Mutating a minibinder against a DUF2283 domain-containing protein

The target was a DUF2283 domain-containing protein from Brevibacillus laterosporus.

Target sequence: MKQIPRKIYYDKGTGTVLLDTGESVGSVFEETIEQGLESYSVLIGRAPETVGCVRLEYGQYSEYFAQGYAYRVNAETGNVEWEIPPVEESEN

Starting binder sequence: SREKEIKEYEKFLEKLEDLQKELSKKGIETITDEEFRKLIKEISKNMDGGFKYYDKNPYYKNGNVIPKLILQILIDKMKFALRKLKQ

Predicted complex (target, then binder):
Amino acid sequence: MKQIPRKIYYDKGTGTVLLDTGESVGSVFEETIEQGLESYSVLIGRAPETVGCVRLEYGQYSEYFAQGYAYRVNAETGNVEWEIPPVEESEN
Amino acid sequence: SREKEIKEYEKFLEKLEDLQKELSKKGIETITDEEFRKLIKEISKNMDGGFKYYDKNPYYKNGNVIPKLILQILIDKMKFALRKLKQ
């Protein structure tokens, strides 16, 4: 049984997320980044040099994804940046 | 076998495309995450594995799933997987 990590494709100029592939489990094949650019409908037709990709580890940030926090990709670092609401704690 | 795996994937792809058409016909823009997971589980129940699909932005609107986007990703993945199996 294969565990296929999440890949996030983004616009290199802005960091805008174009595609989040999600994670997969089963008898599936993991596409390469290049194969993804040629296979995913939302990516086909974009100039490849304008699209970046972040390949996460399987399970990475699973709690943040589960909570539905907003995120973007920092176009300069290639890292995912999360918008996690502050948790107000009572200070006594 | 590889032939069995191809048949399972072809059937799953057909059901994904049918589900996408059904939701589009009904004008369904969002559904709950639980209902979407039920739909995917049902159409994949005869496969040896399952798909862990998305639970996140950009595929959520007001806490619900936007199935059109996720289904297209799954369809694209299955088409790729079938091409690899048939080579």
């Amino acid at each position: 049984m294969k565990q296929i990590p999440r890949k996030i494709y983004y616009d290199k100029g802005t960091g805008t997320v174009l595609l989040d592939t999600g994670e997969s489990v089963g008898s599936v094949f993991e596409e390469t980044i290049e194969q993804g650019l040629e296979s995913y409908s939302v990516l086909i037709g974009r100039a490849p040099e304008t699209v970046g990709c972040v390949r996460l580890e399987y399970g990475q940030y699973s709690e943040y994804f589960a909570q539905g926090y907003a995120y973007r990709v920092n176009a300069e670092t290639g890292n995912v940046e999360w918008e996690i609401p502050p948790v107000e704690e009572s200070e006594n | 076998s590889r032939e069995k795996e191809i048949k399972e994937y072809e059937k799953f792809l057909e059901k994904l495309e049918d589900l996408q058409k059904e939701l589009s016909k009904k004008g369904i823009e969002t559904i709950t995450d639980e209902e979407f997971r039920k739909l995917i589980k049902e159409i994949s129940k005869n496969m040896d594995g399952g798909f862990k699909y998305y639970d996140k932005n950009p595929y959520y609107k007001n806490g619900n799933v936007i199935p059109k986007l996720i289904l297209q990703i799954l369809i694209d993945k299955m088409k790729f997987a079938l091409r690899k199996l048939k080579q």

Every structure and binding outcome described here was predicted by computation, and none was measured in an assay.

The first mutant combined D55Y and K84V, which were predicted to help binding. In a binder loop, Asp55 had no lasting contact, and Tyr55 only grazed target Arg6. On binder helix 3, Val84 lay against target Phe29 as Lys84 had, perhaps suiting that ring better as a small, uncharged side chain. Binder Lys52 and Tyr54 gained backbone hydrogen bonds with target Val25 and Glu23, and binder Lys77 switched a hydrogen bond from target Ser24 to Tyr40. Neither mutation could be credited separately, and this mutant became the parent.

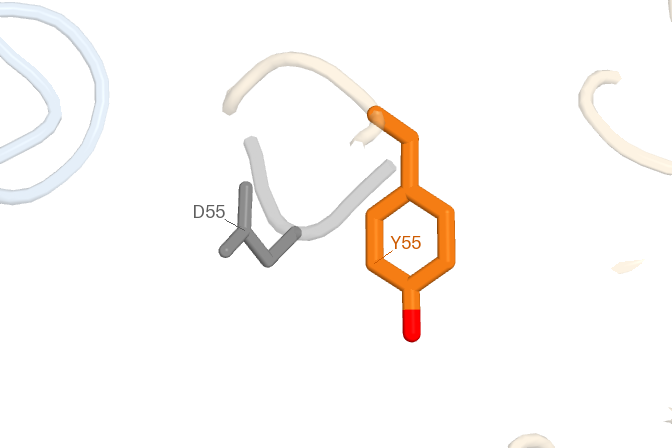
D55Y, with the old binder laid onto the new pose and no target residue near enough to draw; close-ups show old side chains in gray, new ones in orange and target residues in blue. In every panel, a dashed line is a polar contact in that particular model; the text counts only contacts that most of the models share.

Adding Y53N to the parent was expected to weaken binding. Tyr53, on binder strand 1, had rested against target Thr21 and Gly22 and hydrogen bonded to the Thr21 backbone. Asn53 only brushed target Glu23 and Val25. Both flanking backbone bonds, from binder Lys52 and Tyr54, disappeared, as did the packing of binder Tyr9 against target Ser27. The large ring probably helped hold the strand in place, and Tyr53 was kept.

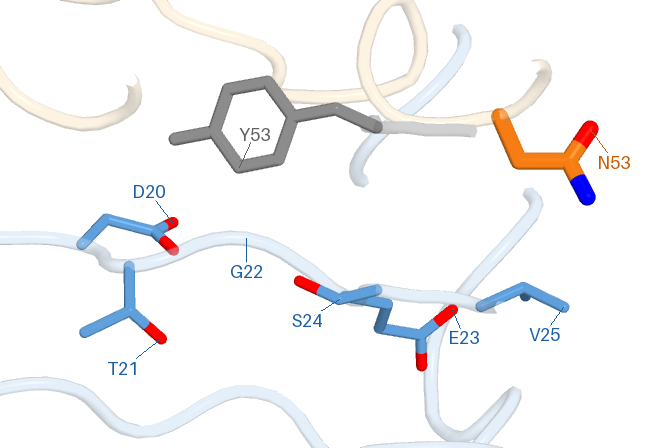
Y53N beside target residues Asp20 through Val25.

With K56G and Y59I, predicted binding resembled that of the parent. Both positions lay in a binder loop. Lys56 had only skimmed target Arg6, Asp20 and Tyr71, and Gly56 was similarly marginal near Arg6, Asp20 and Gly22. Ile59 lost the hydrogen bond from Tyr59 to the backbone of target Asp20 and found no replacement. Either both changes mattered little or they offset each other. The parent stayed unchanged.

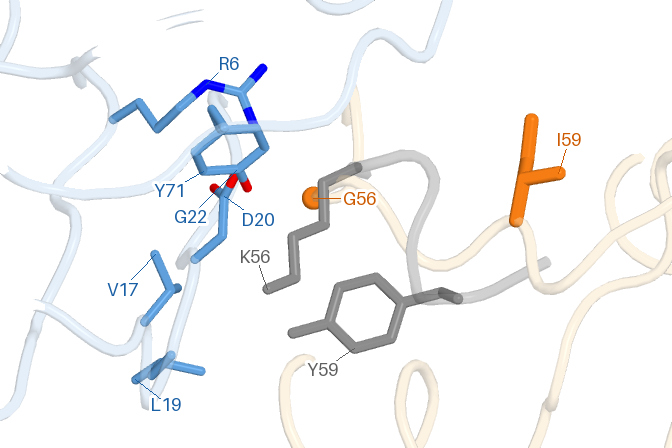
K56G and Y59I, with target residues including Arg6, Asp20, Gly22 and Tyr71.

For Y59K with A81F, computed affinity improved over the parent. Binder Lys59 gave up the bond to target Asp20 and only grazed Gly68. On helix 3, Ala81 had touched target Phe29 alone, whereas Phe81 reached both Val28 and Phe29. Binder Glu5 gained a hydrogen bond to target Ser27, while binder Tyr9 lost its packing there and its bond to the Val28 backbone. Covering more hydrophobic surface was a plausible benefit, although the two mutations were not separated. Both were carried forward.

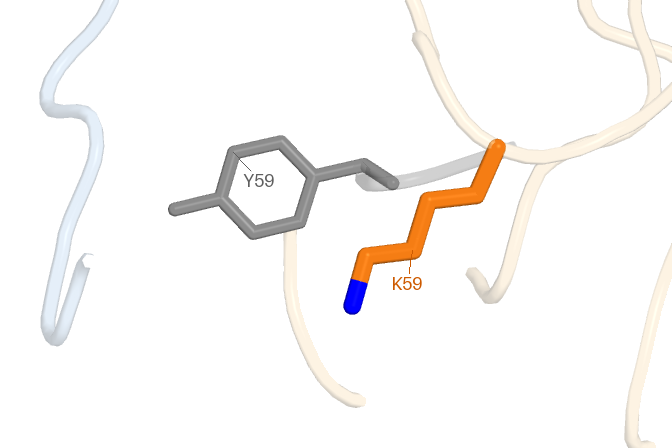
Y59K, with the old binder laid onto the new pose and no target residue close enough to draw.

The Y55F and L85F changes were predicted to hurt binding. Without its hydroxyl, the ring at binder position 55 moved from target Asp20 to Thr21 and Gly22. On helix 3, Phe85 met target Phe29 just as Leu85 had, so its extra bulk brought no new partner. The bond from binder Glu5 to target Ser27 was also lost. Either mutation could have been responsible, and both were discarded.

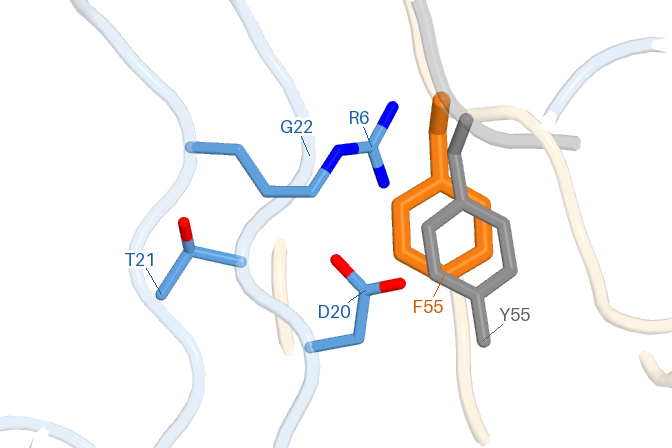
Y55F near target Arg6, Asp20, Thr21 and Gly22.

Introducing D76L was expected to make binding far weaker. Asp76, on binder helix 3, had nestled against target Tyr40 and Ser41 and hydrogen bonded to both the backbone and the side chain of Ser41. The mutant could not be placed reliably on the target, so its contacts were unknown. Leucine has a similar branched shape but no oxygen atoms in its side chain to accept these bonds, which suggested that the carboxylate served as a polar anchor. Asp76 stayed.

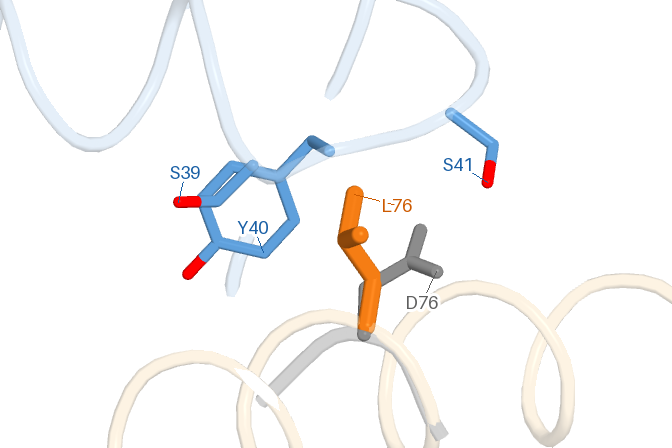
D76L laid onto the parent's pose, with target Ser39, Tyr40 and Ser41.

With K56G alone, modelled binding surpassed that of the parent. In this background, binder Lys56 had leaned on target Phe65, while Gly56 made only glancing contact with Arg6, Asp20 and Gly22. The contacts did not explain the gain. Glycine permits backbone angles that other residues disfavor and may have eased the loop; its earlier neutral showing came with Y59I and a different parent. This mutant became the parent.

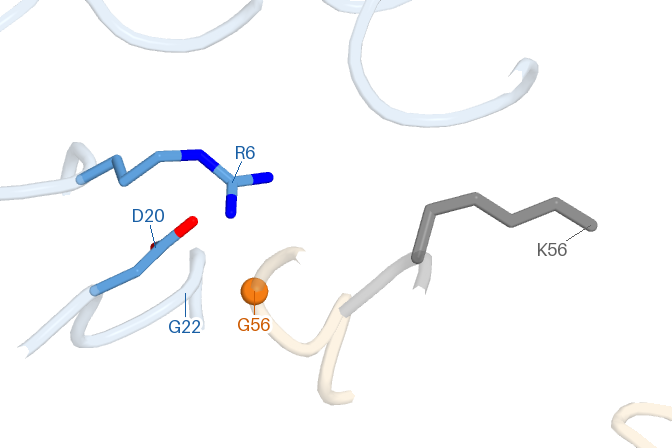
K56G, with the old binder laid onto the new pose, near target Arg6, Asp20 and Gly22.

For D48E with I73T, predicted affinity stayed at about the parent's level. Binder loop position 48 had no stable target contact with either acid. On helix 3, Thr73 preserved the contact of Ile73 with target Leu19 and added Tyr40. Threonine branches at the same carbon as isoleucine, which may have let it stand in despite its polarity. Neither mutation was adopted.

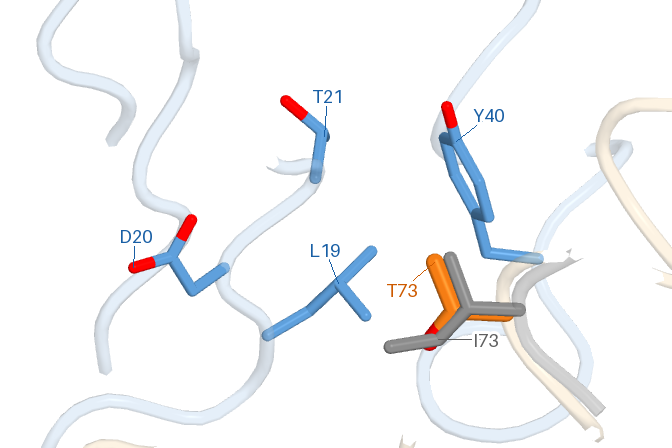
I73T among target Leu19, Asp20, Thr21 and Tyr40.

The D48E and P58T changes were predicted to be neutral for binding. Neither binder loop position engaged the target steadily, before or after mutation. Binder Tyr60 picked up a contact with target Gly68, without evident benefit. The loop apparently did not depend on the rigidity of proline, and the parent was retained.

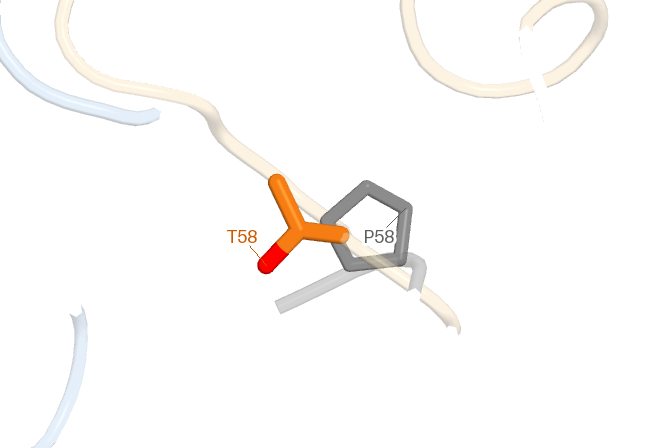
P58T, with no target residue close enough to draw.

Adding D48E by itself was expected to leave binding much the same. Glutamate kept the charge and added one methylene, but still found no steady partner on the target. Binder Tyr53 gained a contact with target Glu23. The result agreed with the two preceding mutants, and Asp48 remained.

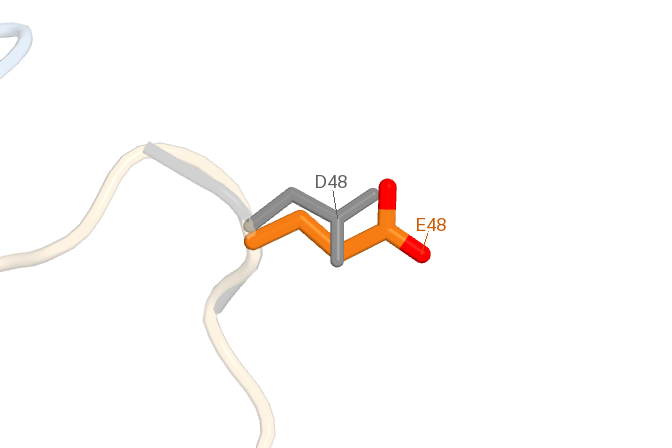
D48E, with no target residue within drawing distance.

Predicted binding by the N64K and F81N mutant trailed that of the parent. Binder loop position 64 made no lasting contact in either form. Phe81 had covered target Val28 and Phe29, whereas Asn81 touched only Phe29 and hydrogen bonded to its backbone. Binder Phe80 also lost target Glu30, while binder Phe51 gained target Ser24. A new hydrogen bond seemed a poor exchange for hydrophobic coverage, though an effect of N64K could not be excluded. Both mutations were dropped.

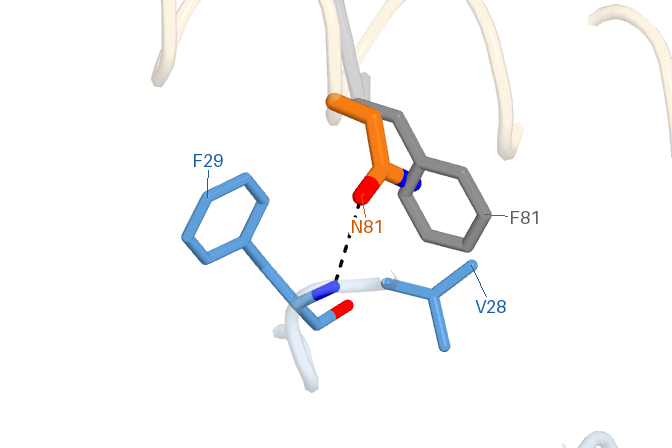
F81N beside target Val28 and Phe29.

For I73T alone, computed affinity was about equal to the parent's. Binder Thr73 again touched target Leu19 and Tyr40, where isoleucine had touched only Leu19, and binder Pro58 gained a contact with target Tyr71. The site therefore appeared to tolerate a smaller, more polar side chain without rewarding it. Ile73 was kept.

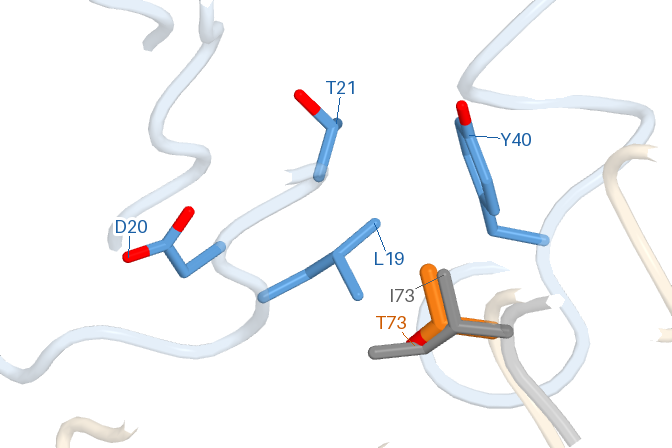
I73T with target Leu19, Asp20, Thr21 and Tyr40.

The Y55E and K59Y changes hurt predicted binding. Binder Tyr55 had lightly touched target Arg6 and Gly22, and Glu55 bonded to Arg6 through its own backbone, with no salt bridge seen. The restored Tyr59 lay against target Asp20 and bonded to its backbone, replacing the faint contact of Lys59 with Gly68. However, binder Tyr53 lost its hydrogen bond and packing at target Thr21 and Gly22. That loss may have outweighed the new loop bonds, and the mutant was set aside.

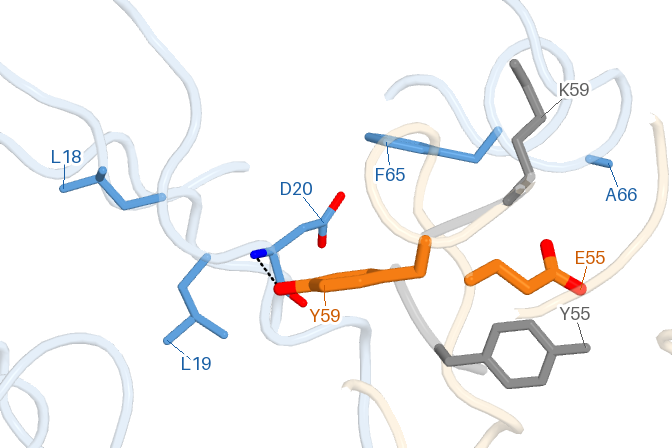
K59Y and Y55E, with the old binder laid onto the new pose, near target Leu18, Leu19, Asp20, Phe65 and Ala66.

Adding Y9S and I73F was expected to make binding far weaker. On binder helix 1, Tyr9 had bonded to the backbone of target Ser27, a contact the much shorter serine lost. Phe73 kept target Leu19 and spread onto Thr21 and Tyr40. Binder Lys52 gained packing against target Val25, but binder Tyr53 lost its hold on Thr21 and Gly22. The bulky Phe73 may have crowded Tyr53 out, although its effect could not be separated from that of Y9S. Neither was kept.

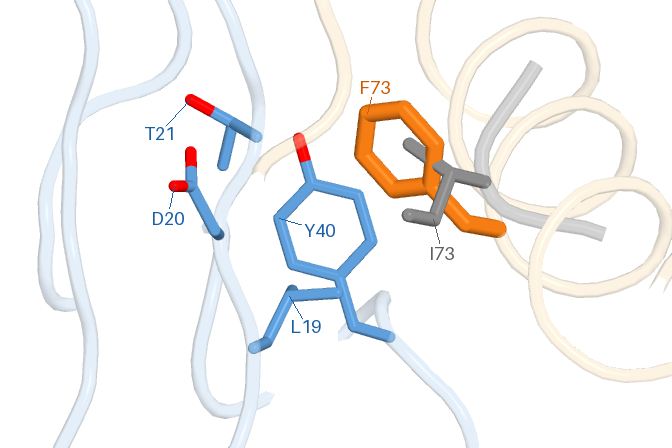
I73F among target Leu19, Asp20, Thr21 and Tyr40.

Modelled binding by the P58T and I73T mutant resembled that of the parent. Binder position 58 remained without a steady partner. Thr73 this time rested against target Tyr40 in place of Leu19, suggesting some freedom in how a compact side chain sat there. The parent was left as it was.

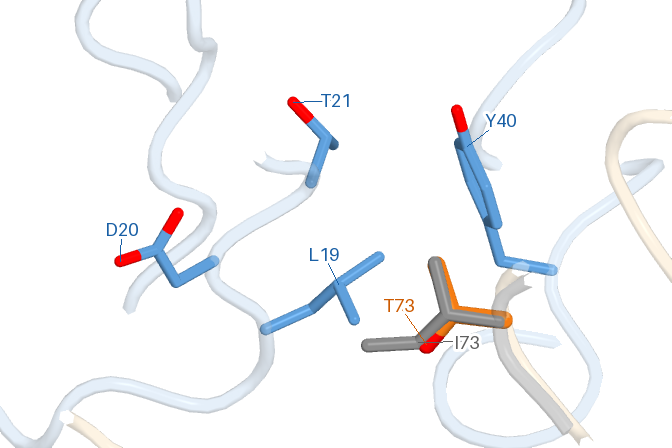
I73T near target Leu19, Asp20, Thr21 and Tyr40.

For K52F with N57W, predicted affinity was roughly retained, although the pose shifted. On the binder strand, Lys52 had paired with the backbone of target Val25, while Phe52 lay against Val28. In the loop, Asn57 had hydrogen bonded with target Asp20 and Tyr69 and touched Gly68, but Trp57 held none of these. Binder Phe51 left target Val28 for packing and a backbone bond at Ser27, and binder Tyr53 left Thr21 for a backbone bond with Val25. The strand seemed to have slid into another register, perhaps compensating for the losses. The mutant was not adopted.

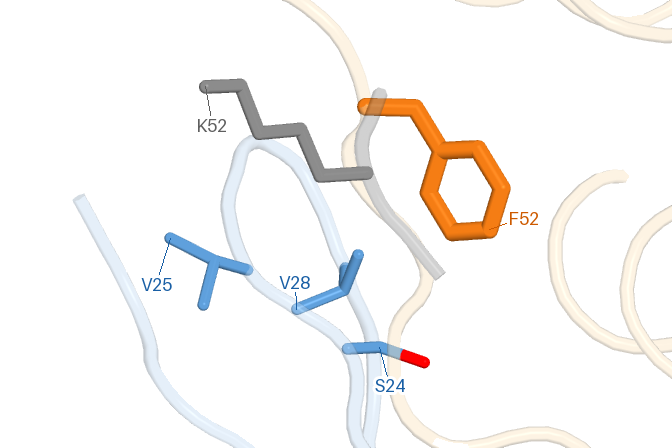
K52F, with the old binder laid onto the new pose, beside target Ser24, Val25 and Val28.

The Y9Q and L85F changes were predicted to hurt binding severely. Binder Gln9 kept the bond that Tyr9 had made to the backbone of target Ser27, and Phe85 added Ser27 to the existing Phe29 contact, so the local contacts did not explain the drop. Farther away, binder Tyr53 and Tyr54 lost their hydrogen bonds to target Thr21 and Glu23, and binder Lys77 switched its bond from target Tyr40 to Ser24. A loosened strand was one possible cause, attributable to neither mutation alone. Both were rejected.

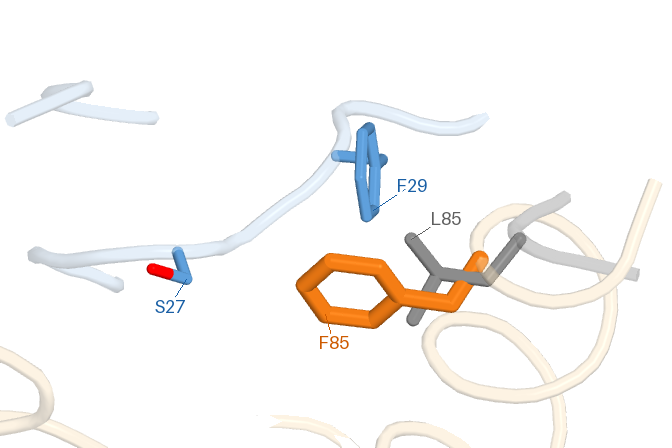
L85F beside target Ser27 and Phe29.

The best design overall carried D55Y, K56G, Y59K, A81F and K84V, and it was predicted to bind far better than the starting binder, with a confidently modelled interface.

Final binder sequence: SREKEIKEYEKFLEKLEDLQKELSKKGIETITDEEFRKLIKEISKNMDGGFKYYYGNPKYKNGNVIPKLILQILIDKMKFFLRVLKQ

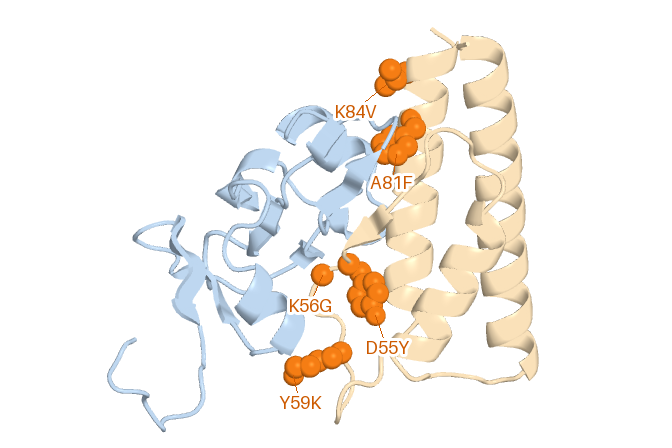
The whole final complex, with the target in pale blue, the binder in pale orange and side chains that differ from the start as orange spheres.

The predictions favored a binder whose helix 3 supplied both a polar anchor and a hydrophobic patch. Binder Asp76 and Gln72 hydrogen bonded to target Ser41, supported by binder Lys77 and Arg83 at target Tyr40 and Ser39. Binder Phe80, Phe81, Val84 and Leu85 gathered around target Phe29, with the ring at 81 also reaching Val28. Near target Leu19, binder position 73 accepted compact isoleucine or threonine.

They also favored a binder strand paired through the backbones of Lys52 and Tyr54 with target Val25 and Glu23, with the ring of Tyr53 against target Thr21 and Gly22. Glycine was preferred at binder position 56, and binder Glu5 and Tyr9 provided hydrogen bonds to target Ser27. The changes tried at binder positions 48 and 58 offered nothing. The clearest things to avoid were leucine in place of Asp76 and asparagine in place of Tyr53. Paired mutations also cautioned against a small polar residue at 81, phenylalanine at 73 or 85, and replacing Tyr9 or Tyr55.